Target, a ligand-binding sensor domain-containing protein from Bacillota (possibly one domain of it): MTKVTVVKQPLEDLNKVKLVDIIDVKFLQTFQDNFAEAVGVASIAVDIEGKPVTNPSNFTIFCMTHTRESKVGNKRCMECDSKGGEESARTGKPAIYDCHAGLVDFAAPIILEGKQIGTMLGGQVLTSSPDEGKFRQIAQDIGVNPDEYMKSLSEIKQVPRKSVEAAAHVLYLVANTLSKM

Starting nanobody, numbered sequentially along the chain: QVQLQESGGGLVQAGGSLRLSCAASGRTFSDYAIGWFRQAPGKEREFVAAISSRGGRTYDADSVKGRFAISRDNAKNTVYLQMNSLKPEDTAVYYCAAGVFIHYARDENLYPYWGQGTQVTVSS

Predicted starting complex, target first:
């Protein structure tokens, strides 16, 4: 007896599929803006390499103007965003972690047919008082003026860990829903 | 929300110079990187030059390197594009755009705010 079912899309073709090819970026942007506003966190969606797909929602000066304008800082942000998505994909739970610049972020993957094609992120908050020496060292490592970096840190919200966990789960549910579409 | 307005376009002879201005109204212009793009009739929009939010980093397209210089004055909420040694192929509508990802300066899709454009015409 012959089975008629044929797999029509080999995995190699999926390696070329970009998030923007299958998800309505306008829809993603609208959700992201409202999520960021309602929860009071920053948010962005990125591709598998950590390159932005959406425009940032509720980004802080600390991340937007200082960290991500540094060439080293931007590279590390991309790596953190990508690793966050990979961790969440591996565990089947939202990833909650400290980024390279010492803020708390969370991530959820967007997956097409078992392959991660992007990541939804939120955060740019603190869950405890910042250690000034730590952040000054980070500024030096990425080539940013430490005094300006510390000044921008004053804008960062300090929120309860449980609030971050709740926000991360909401983001994960939305990312999982987008993945099944 | 940032609103951008270009000015300084016009008609100039080949070899001449123009200075375009991109003035911002509204919020904190100094938080944005600014890019210049241009579109000739029947062609796709192309990257020209960009400057970081604090002015410490600039990028230019190879076609304008050494001839165009981008600068900014954050106290006046204005970015300038100095265009020297103009050629007929520089004829286009020039747009300024504001975004936050200077390291992706060439990707027009990462600029959420755009001006309406100013015409530059370079005659032979």
């Amino acid at each position: 007896m012959t089975k008629v079912t044929v797999v029509k899309q080999p995995l190699e073709d999926l390696n070329k599929v970009k998030l923007v090819d299958i998800i309505d970026v306008k829809f993603l942007q609208t959700f992201q803006d409202n999520f960021a506003e309602a929860v009071g966190v920053a948010s962005i969606a990125v591709d598998i390499e950590g390159k932005p797909v959406t425009n940032p929602s509720n980004f802080t000066i600390f991340c937007m103007t200082h960290t991500r304008e540094s060439k080293v800082g931007n590279k590390r942000c991309m790596e953190c965003d990508s690793k966050g998505g990979e961790e969440s994909a591996r565990t089947g739970k939202p990833a909650i972690y400290d980024c390279h610049a010492g803020l708390v972020d969370f991530a959820a993957p967007i997956i097409l047919e078992g392959k991660q094609i992007g990541t939804m992120l939120g955060g740019q908050v603190l869950t405890s008082s910042p250690d000034e020496g730590k952040f000054r060292q980070i500024a030096q490592d990425i080539g940013v003026n430490p005094d300006e970096y510390m000044k921008s840190l004053s804008e960062i919200k300090q929120v309860p860990r449980k609030s971050v966990e709740a926000a991360a789960h909401v983001l994960y549910l939305v990312a999982n829903t987008l993945s099944k579409m | 929300q940032v609103q951008l307005q270009e000015s300084g376009g016009g008609l100039v002879q080949a070899g001449g110079s123009l200075r375009l201005s991109c003035a911002a109204s509204g919020r904190t212009f100094s938080d944005y990187a600014i890019g210049w793009f241009r579109q000739a009739p029947g062609k796709e929009r192309e990257f020209v030059a960009a400057i970081s939010s604090r002015g410490g980093r600039t990028y230019d397209a190879d076609s304008v390197k050494g001839r165009f210089a981008i600068s900014r004055d954050n106290a006046k909420n204005t970015v300038y594009l100095q265009m020297n040694s103009l050629k007929p192929e520089d004829t286009a509508v020039y747009y300024c755009a504001a975004g936050v990802f200077i390291h992706y300066a060439r990707d027009e899709n990462l600029y959420p705010y755009w001006g309406q454009g100013t015409q530059v015409t370079v005659s032979s």

All structures and binding outcomes described here were predicted by computer, and none was measured in an assay.

## Variant 1: positions 104 and 110

The binder's Tyr104 was mutated to Trp and Leu110 to His, both in CDR3. Predicted binding was much weaker. Tyr104 had rested against the target's Lys51, Pro52 and Met78, and Leu110 against the same proline. The variant could not be placed reliably on the target. Added bulk at 104 or added polarity at 110 may have disturbed this patch.

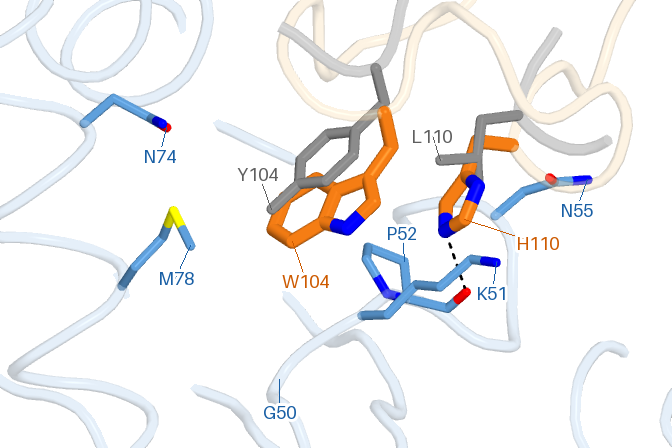
Tyr104 to Trp and Leu110 to His near target Lys51, Pro52 and Met78, with old side chains gray, new ones orange and target residues blue. Dashes in these pictures mark polar contacts in a single prediction; the text goes by what most predictions agree on, which may be fewer bonds.

## Variant 2: positions 52 and 110

Mutating the starting binder's Ser52 to Thr and Leu110 to Phe lowered predicted affinity sharply. Ser52, in CDR2, had only grazed the target's Glu69, while Leu110 lay on its Pro52. Both replacements were larger, but with no dependable model of the complex, neither could be singled out.

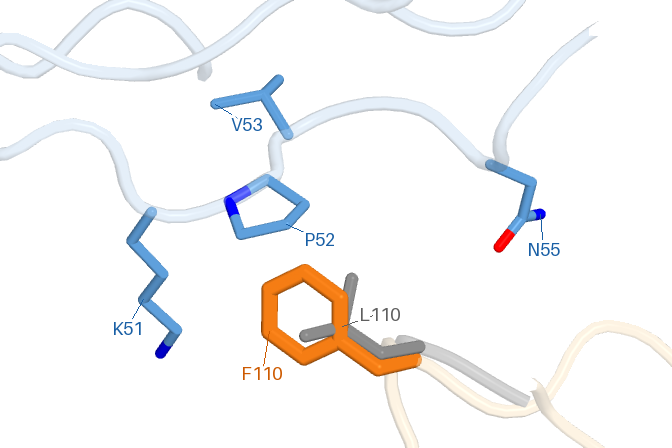
Leu110 to Phe, laid onto the earlier design's pose, near target Lys51, Pro52 and Val53.

## Variant 3: positions 53 and 110

With Ser53 mutated to Arg and Leu110 to Asp, the binder was far less likely to bind, by the model. Ser53 of CDR2 had hydrogen-bonded to the target's Glu69, and Leu110 had covered its Pro52. No clear binding mode remained. A carboxylate is a poor partner for a nonpolar proline ring, which made Asp110 a plausible cause.

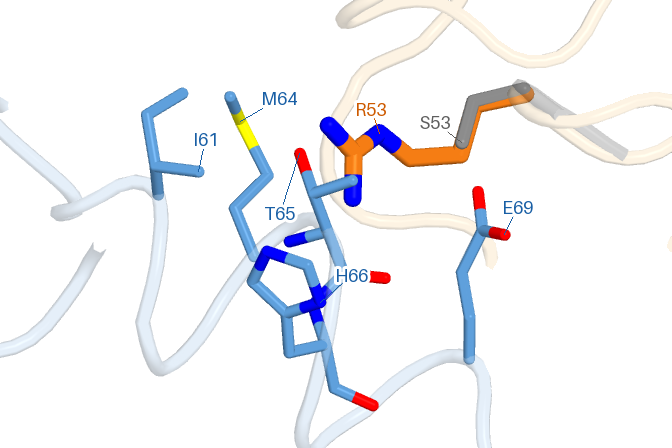
Ser53 to Arg, laid onto the earlier design's pose, near target Thr65 and Glu69.

## Variant 4: positions 101 and 104

The CDR3 mutations Phe101 to Tyr and Tyr104 to Ala were predicted to destabilize the complex greatly. Phe101 had sat against the target's strand residue Ile44 and loop residues Pro52 and Pro56, with Tyr104 also meeting that Pro52. The variant's placement was uncertain. It added a hydroxyl in nonpolar surroundings and removed a neighboring ring, and either could have been costly.

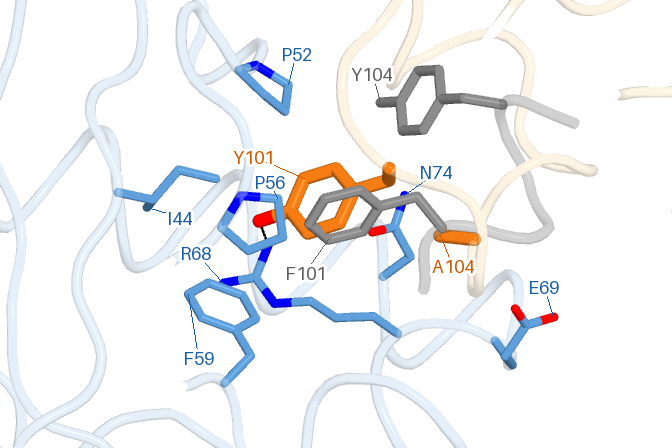
Phe101 to Tyr and Tyr104 to Ala near target Ile44, Pro52, Pro56 and Asn74.

## Variant 5: positions 31 and 109

The binder's Asp31 was mutated to Asn in CDR1, and Asn109 to His in CDR3. The modelled interaction got stronger. Asn31 lay against the target's Met64, as Asp31 had. Asn109 had brushed the target's Asn55, and His109 also reached lightly toward its Pro52 and Val53. Removing a charge beside methionine may have helped, as may the histidine's wider reach, but these small shifts did not settle the cause. Both mutations were carried forward in the best design so far.

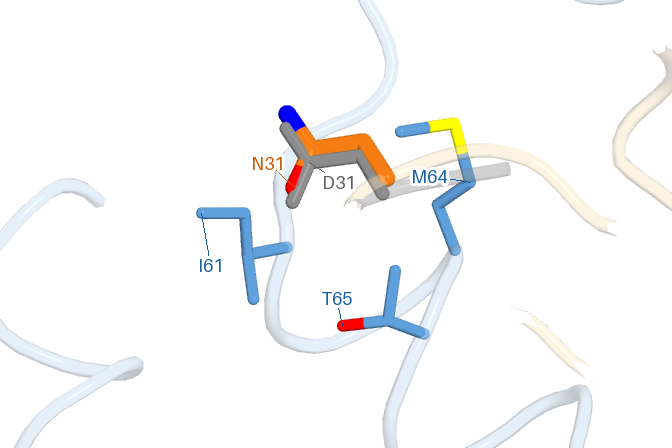
Asp31 to Asn near target Ile61, Met64 and Thr65.

## Variant 6: positions 53 and 104

Mutating the binder's Ser53 to Arg and Tyr104 to His left predicted affinity about the same. Arg53 replaced serine's hydrogen bonding to the target's Glu69 with packing and a salt bridge. His104 kept tyrosine's contacts with target Lys51, Pro52 and Met78 and hydrogen-bonded to Asn74. Elsewhere, the binder's His109 settled against target Val53, but its Ile102 lost packing with Glu69 and its His103 lost a hydrogen bond to the Arg68 backbone.

Gains and losses apparently balanced, and neither mutation was kept. Since Arg53 was accommodated here, Asp110 became the likelier problem in variant 3.

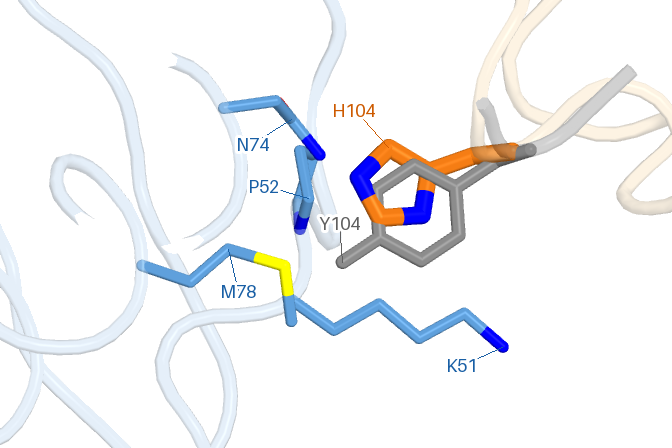
Tyr104 to His near target Lys51, Pro52, Asn74 and Met78.

## Variant 7: positions 52 and 100

When the binder's Ser52 was mutated to Leu and Val100 to Glu, predicted binding became far weaker than for the best design so far. Val100, in CDR3, had nestled against the target's Pro56 and Met64, whereas Ser52 hardly reached its Glu69. No trustworthy pose emerged. Putting a charge between proline and methionine was probably unfavorable, although the larger Leu52 may have contributed.

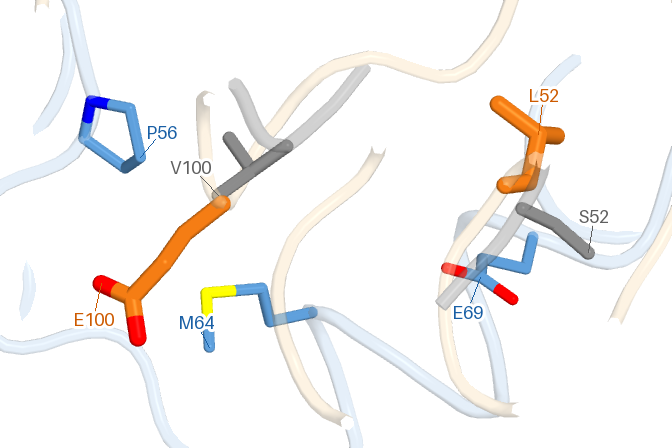
Val100 to Glu and Ser52 to Leu, laid onto the earlier design's pose, near target Pro56, Met64 and Glu69.

## Variant 8: position 104

The binder's Tyr104 was mutated to Arg, and predicted affinity fell steeply. The tyrosine had contacted the target's Lys51, Pro52 and Met78, and the model could not position the arginine variant with confidence. Here the loss belonged to one mutation. A flexible, positively charged side chain beside a lysine seemed a poor substitute for a flat ring, which histidine had still supplied.

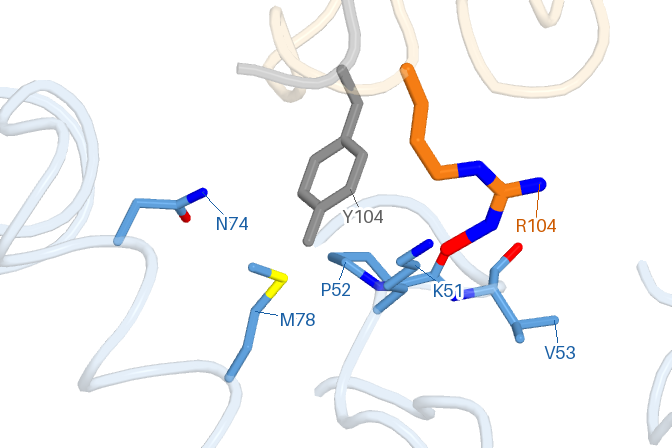
Tyr104 to Arg near target Lys51, Pro52 and Met78.

## Variant 9: positions 54 and 101

A binder carrying Arg54 to Ile and Phe101 to Tyr was much less likely to bind, by the model. Arg54 of CDR2 had formed a salt bridge with the target's Glu148 in the starting design, but by now only skimmed its Thr65, His66 and Glu69. Phe101 had been seated on target Ile44, Pro52 and Pro56. As in variant 4, the pose was unresolved, casting suspicion on the tyrosine hydroxyl without isolating it.

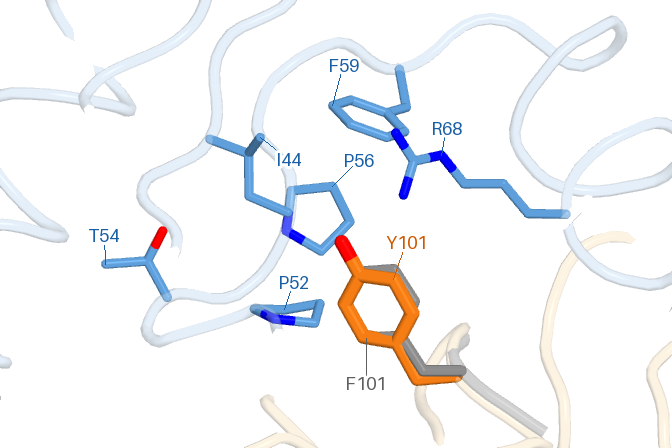
Phe101 to Tyr near target Ile44, Pro52 and Pro56.

## Variant 10: position 53

Mutating the binder's Ser53 to Asn made the modelled interaction weaker. Serine had hydrogen-bonded to the target's Glu69, in part through backbone, while asparagine made only glancing contact with Thr65 and Glu69. The binder's Ile102 also lost its packing against that glutamate. Polarity alone was apparently insufficient: serine and arginine had each engaged Glu69, and asparagine did not.

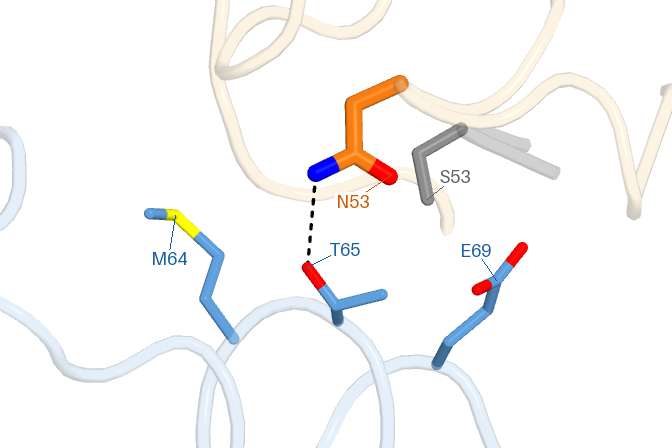
Ser53 to Asn near target Met64, Thr65 and Glu69.

## Variant 11: positions 57 and 104

The binder's Arg57 was mutated to Tyr and Tyr104 to Ile, which was predicted to destabilize the complex severely. Arg57, in CDR2, had hydrogen-bonded to the backbone of the target's Glu69, and Tyr104 had lain over its Lys51, Pro52 and Met78. The variant had no well-defined placement. Branched isoleucine may have failed to replace a flat ring, but the change at 57 could not be excluded.

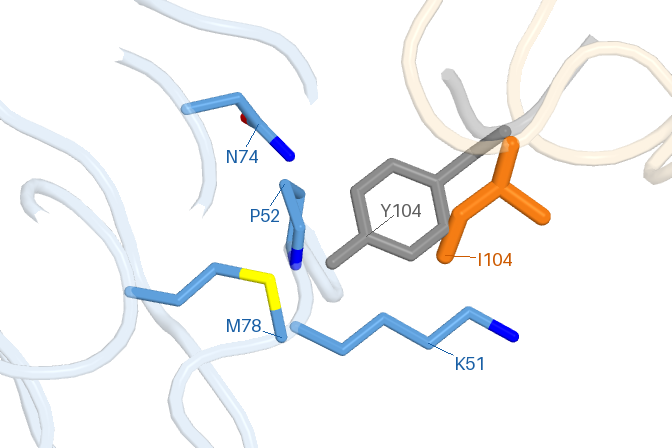
Tyr104 to Ile, laid onto the earlier design's pose, near target Lys51, Pro52 and Met78.

## Variant 12: positions 103 and 110

The CDR3 residue His103 was mutated to Tyr, and Leu110 to Tyr. Predicted affinity was higher. His103 had hydrogen-bonded to the target backbone at Arg68, Glu69 and Ser70, and packed against Glu69, Lys71 and Asn74. Tyr103 bonded to the backbone at Glu69 and Lys71 and extended the packing to Ser70. Tyr110 kept leucine's contact with target Pro52 and added a hydrogen bond to its backbone, while the binder's His109 gained one to the Val53 backbone.

Tyrosine's combination of ring and hydroxyl seemed to suit these stretches of accessible backbone, though the credit could not be divided. The gain came even though the binder's Tyr104 lost contact with target Met78, and its Asp107 lost a salt bridge to Lys51. This became the best design so far.

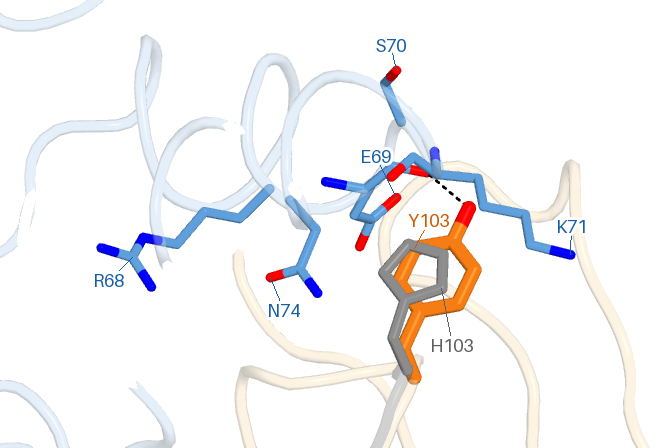
His103 to Tyr near target Glu69, Ser70, Lys71 and Asn74.

## Variant 13: positions 101 and 110

After the binder's Phe101 was mutated to Ala and Tyr110 to Gly, the modelled interaction got much weaker. Phe101 had contacted the target's Ile44, Pro52, Pro56 and Phe59, and Tyr110 had both covered and hydrogen-bonded to its Pro52. No credible pose was found, presumably because removing both rings stripped away much of the packing on this loop.

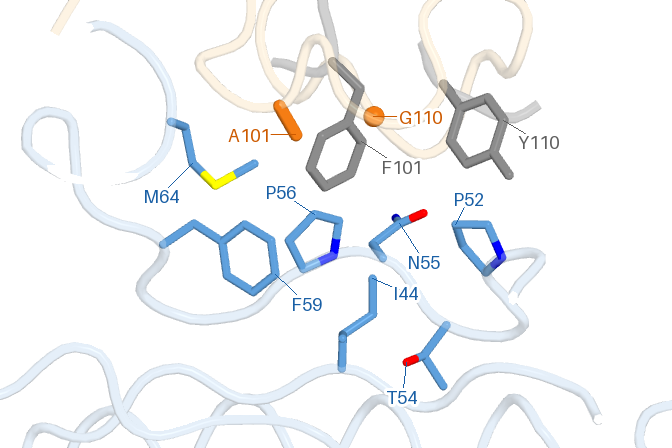
Phe101 to Ala and Tyr110 to Gly near target Ile44, Pro52, Pro56 and Phe59.

## Variant 14: position 100

With Val100 mutated to Ala, the binder was more likely to bind, by the model. Alanine retained valine's contacts with the target's Pro56 and Met64. The binder's Ser53 gained packing against target Thr65, while its Asn31 left Met64. A smaller nonpolar side chain may have let the neighboring loops settle more comfortably against the helix. The mutation joined the best design so far.

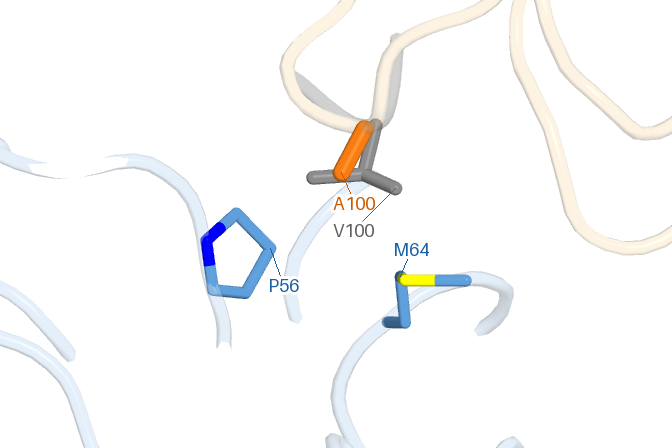
Val100 to Ala near target Pro56 and Met64.

## Variant 15: positions 57 and 101

The binder's Arg57 was mutated to Tyr and Phe101 to Trp. Predicted binding was far weaker. Arg57 had by now only brushed the target's Glu69 and Lys71, whereas Tyr57 lay against Glu69 and hydrogen-bonded to its backbone. Trp101 kept the contacts with target Ile44, Pro52 and Pro56 and added Phe59 and Arg68. The binder's Ser52 also gained a hydrogen bond to Glu69, and its Arg54 met Thr65. These contacts did not explain the loss, a reminder that a more extensive interface need not be a more favorable one.

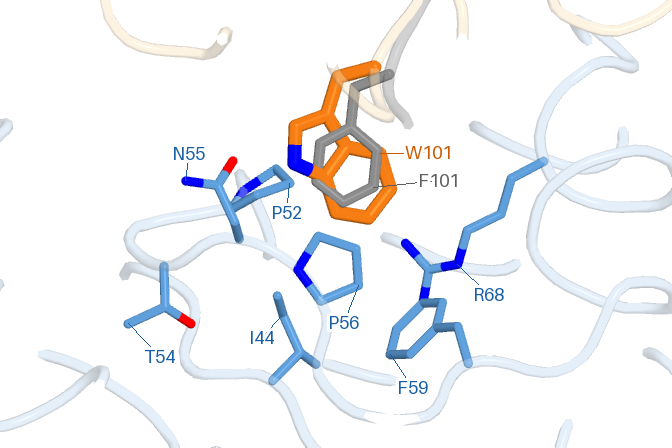
Phe101 to Trp near target Ile44, Pro52, Pro56, Phe59 and Arg68.

## Variant 16: positions 102 and 110

Mutating the binder's Ile102 to Ser and Tyr110 to Phe lowered predicted affinity. Phe110 still covered the target's Pro52 but, lacking the hydroxyl, made no hydrogen bond to its backbone. Ser102 hydrogen-bonded to target Glu69, which Ile102 had scarcely touched. The binder's Arg57 gained a salt bridge and a backbone hydrogen bond with that glutamate, while its Ser53 lost hold of both Glu69 and Thr65. Either the missing hydroxyl or the exchange of partners around Glu69 could have accounted for the decline.

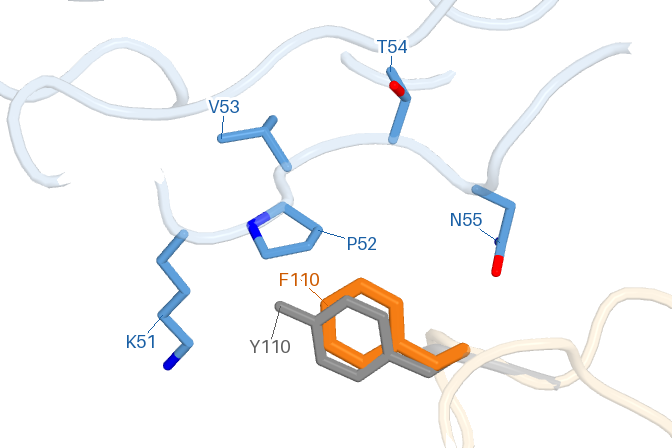
Tyr110 to Phe near target Lys51, Pro52 and Val53.

## Variant 17: positions 31 and 104

The binder mutations Asn31 to Phe and Tyr104 to Ile were predicted to destabilize the complex markedly. Asn31 had rested on the target's helical Ile61 and Thr65, and Tyr104 on its Lys51 and Pro52. The model gave no reliable arrangement. Phenylalanine may have crowded the helix, but the resemblance to variant 11 pointed toward the lost ring at 104.

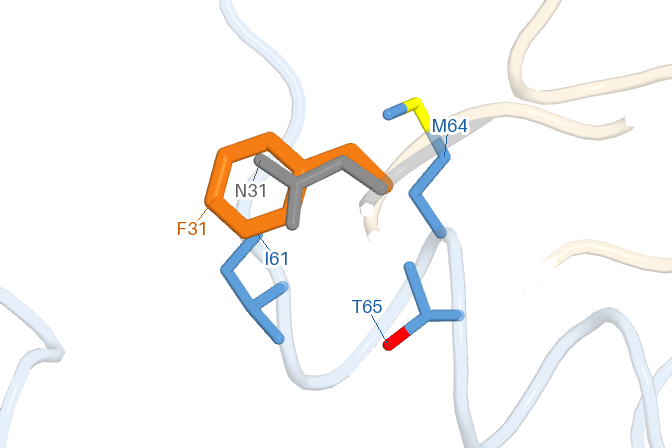
Asn31 to Phe, laid onto the earlier design's pose, near target Ile61, Met64 and Thr65.

## Variant 18: position 57

The binder's Arg57 was mutated to His, and predicted binding was essentially unchanged. Histidine hydrogen-bonded to the backbone of the target's Glu69, where arginine had made only slight contact with Glu69 and Lys71. Neither the new bond nor the arginine's charge seemed to matter much, and the mutation was not kept.

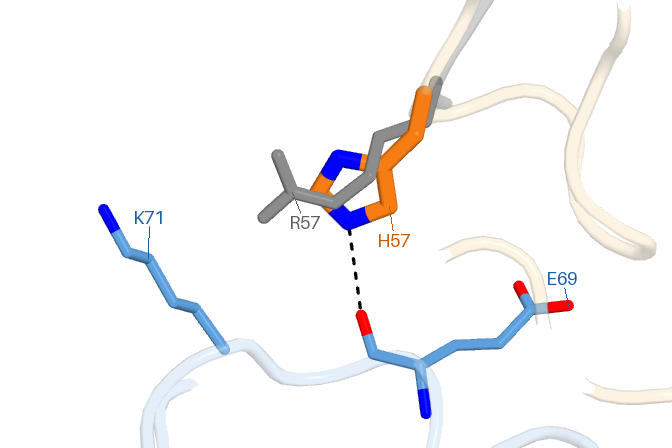
Arg57 to His near target Glu69 and Lys71.

## The final design and the target's preferences

Variant 14 was the best overall, with much stronger predicted binding than the starting nanobody and a confidently modelled interface. It carried Asp31 to Asn, Val100 to Ala, His103 to Tyr, Asn109 to His and Leu110 to Tyr.

Final sequence: QVQLQESGGGLVQAGGSLRLSCAASGRTFSNYAIGWFRQAPGKEREFVAAISSRGGRTYDADSVKGRFAISRDNAKNTVYLQMNSLKPEDTAVYYCAAGAFIYYARDEHYYPYWGQGTQVTVSS

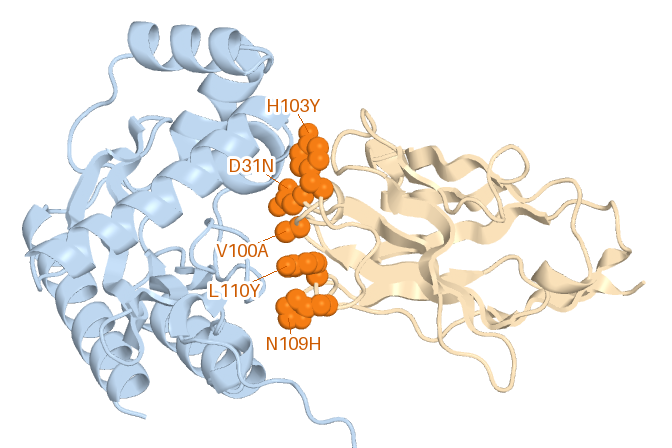
The whole final complex, with the target pale blue, the binder pale orange and side chains that differ from the start as orange spheres.

The predictions favored CDR3 rings around the target's loop from Lys51 to Pro56. The binder's Phe101 covered target Ile44, Pro52 and Pro56, and its Tyr104 met Lys51 and Pro52, with histidine the only replacement tolerated there. Its His109 and Tyr110 hydrogen-bonded to this loop's backbone, and its Pro112 rested on Asn55. At binder position 100, small nonpolar alanine was preferred against target Pro56 and Met64.

On the target's helical side, the predictions favored neutral Asn31 against Ile61 and Thr65, Tyr103 bonding to the backbone of Glu69 and Lys71, and a residue at binder position 53 able to engage Glu69, such as serine. The gains at 31 and 109, and at 103 and 110, were seen only as pairs.

The clearest changes to avoid in the binder were Arg at 104 and Asn at 53, each tested alone. Evidence from paired mutations also argued against replacing Phe101 or Tyr110, enlarging Ser52, putting Tyr at 57, using Trp, Ala or Ile at 104, or placing acidic side chains at 100 or 110 against the target's prolines.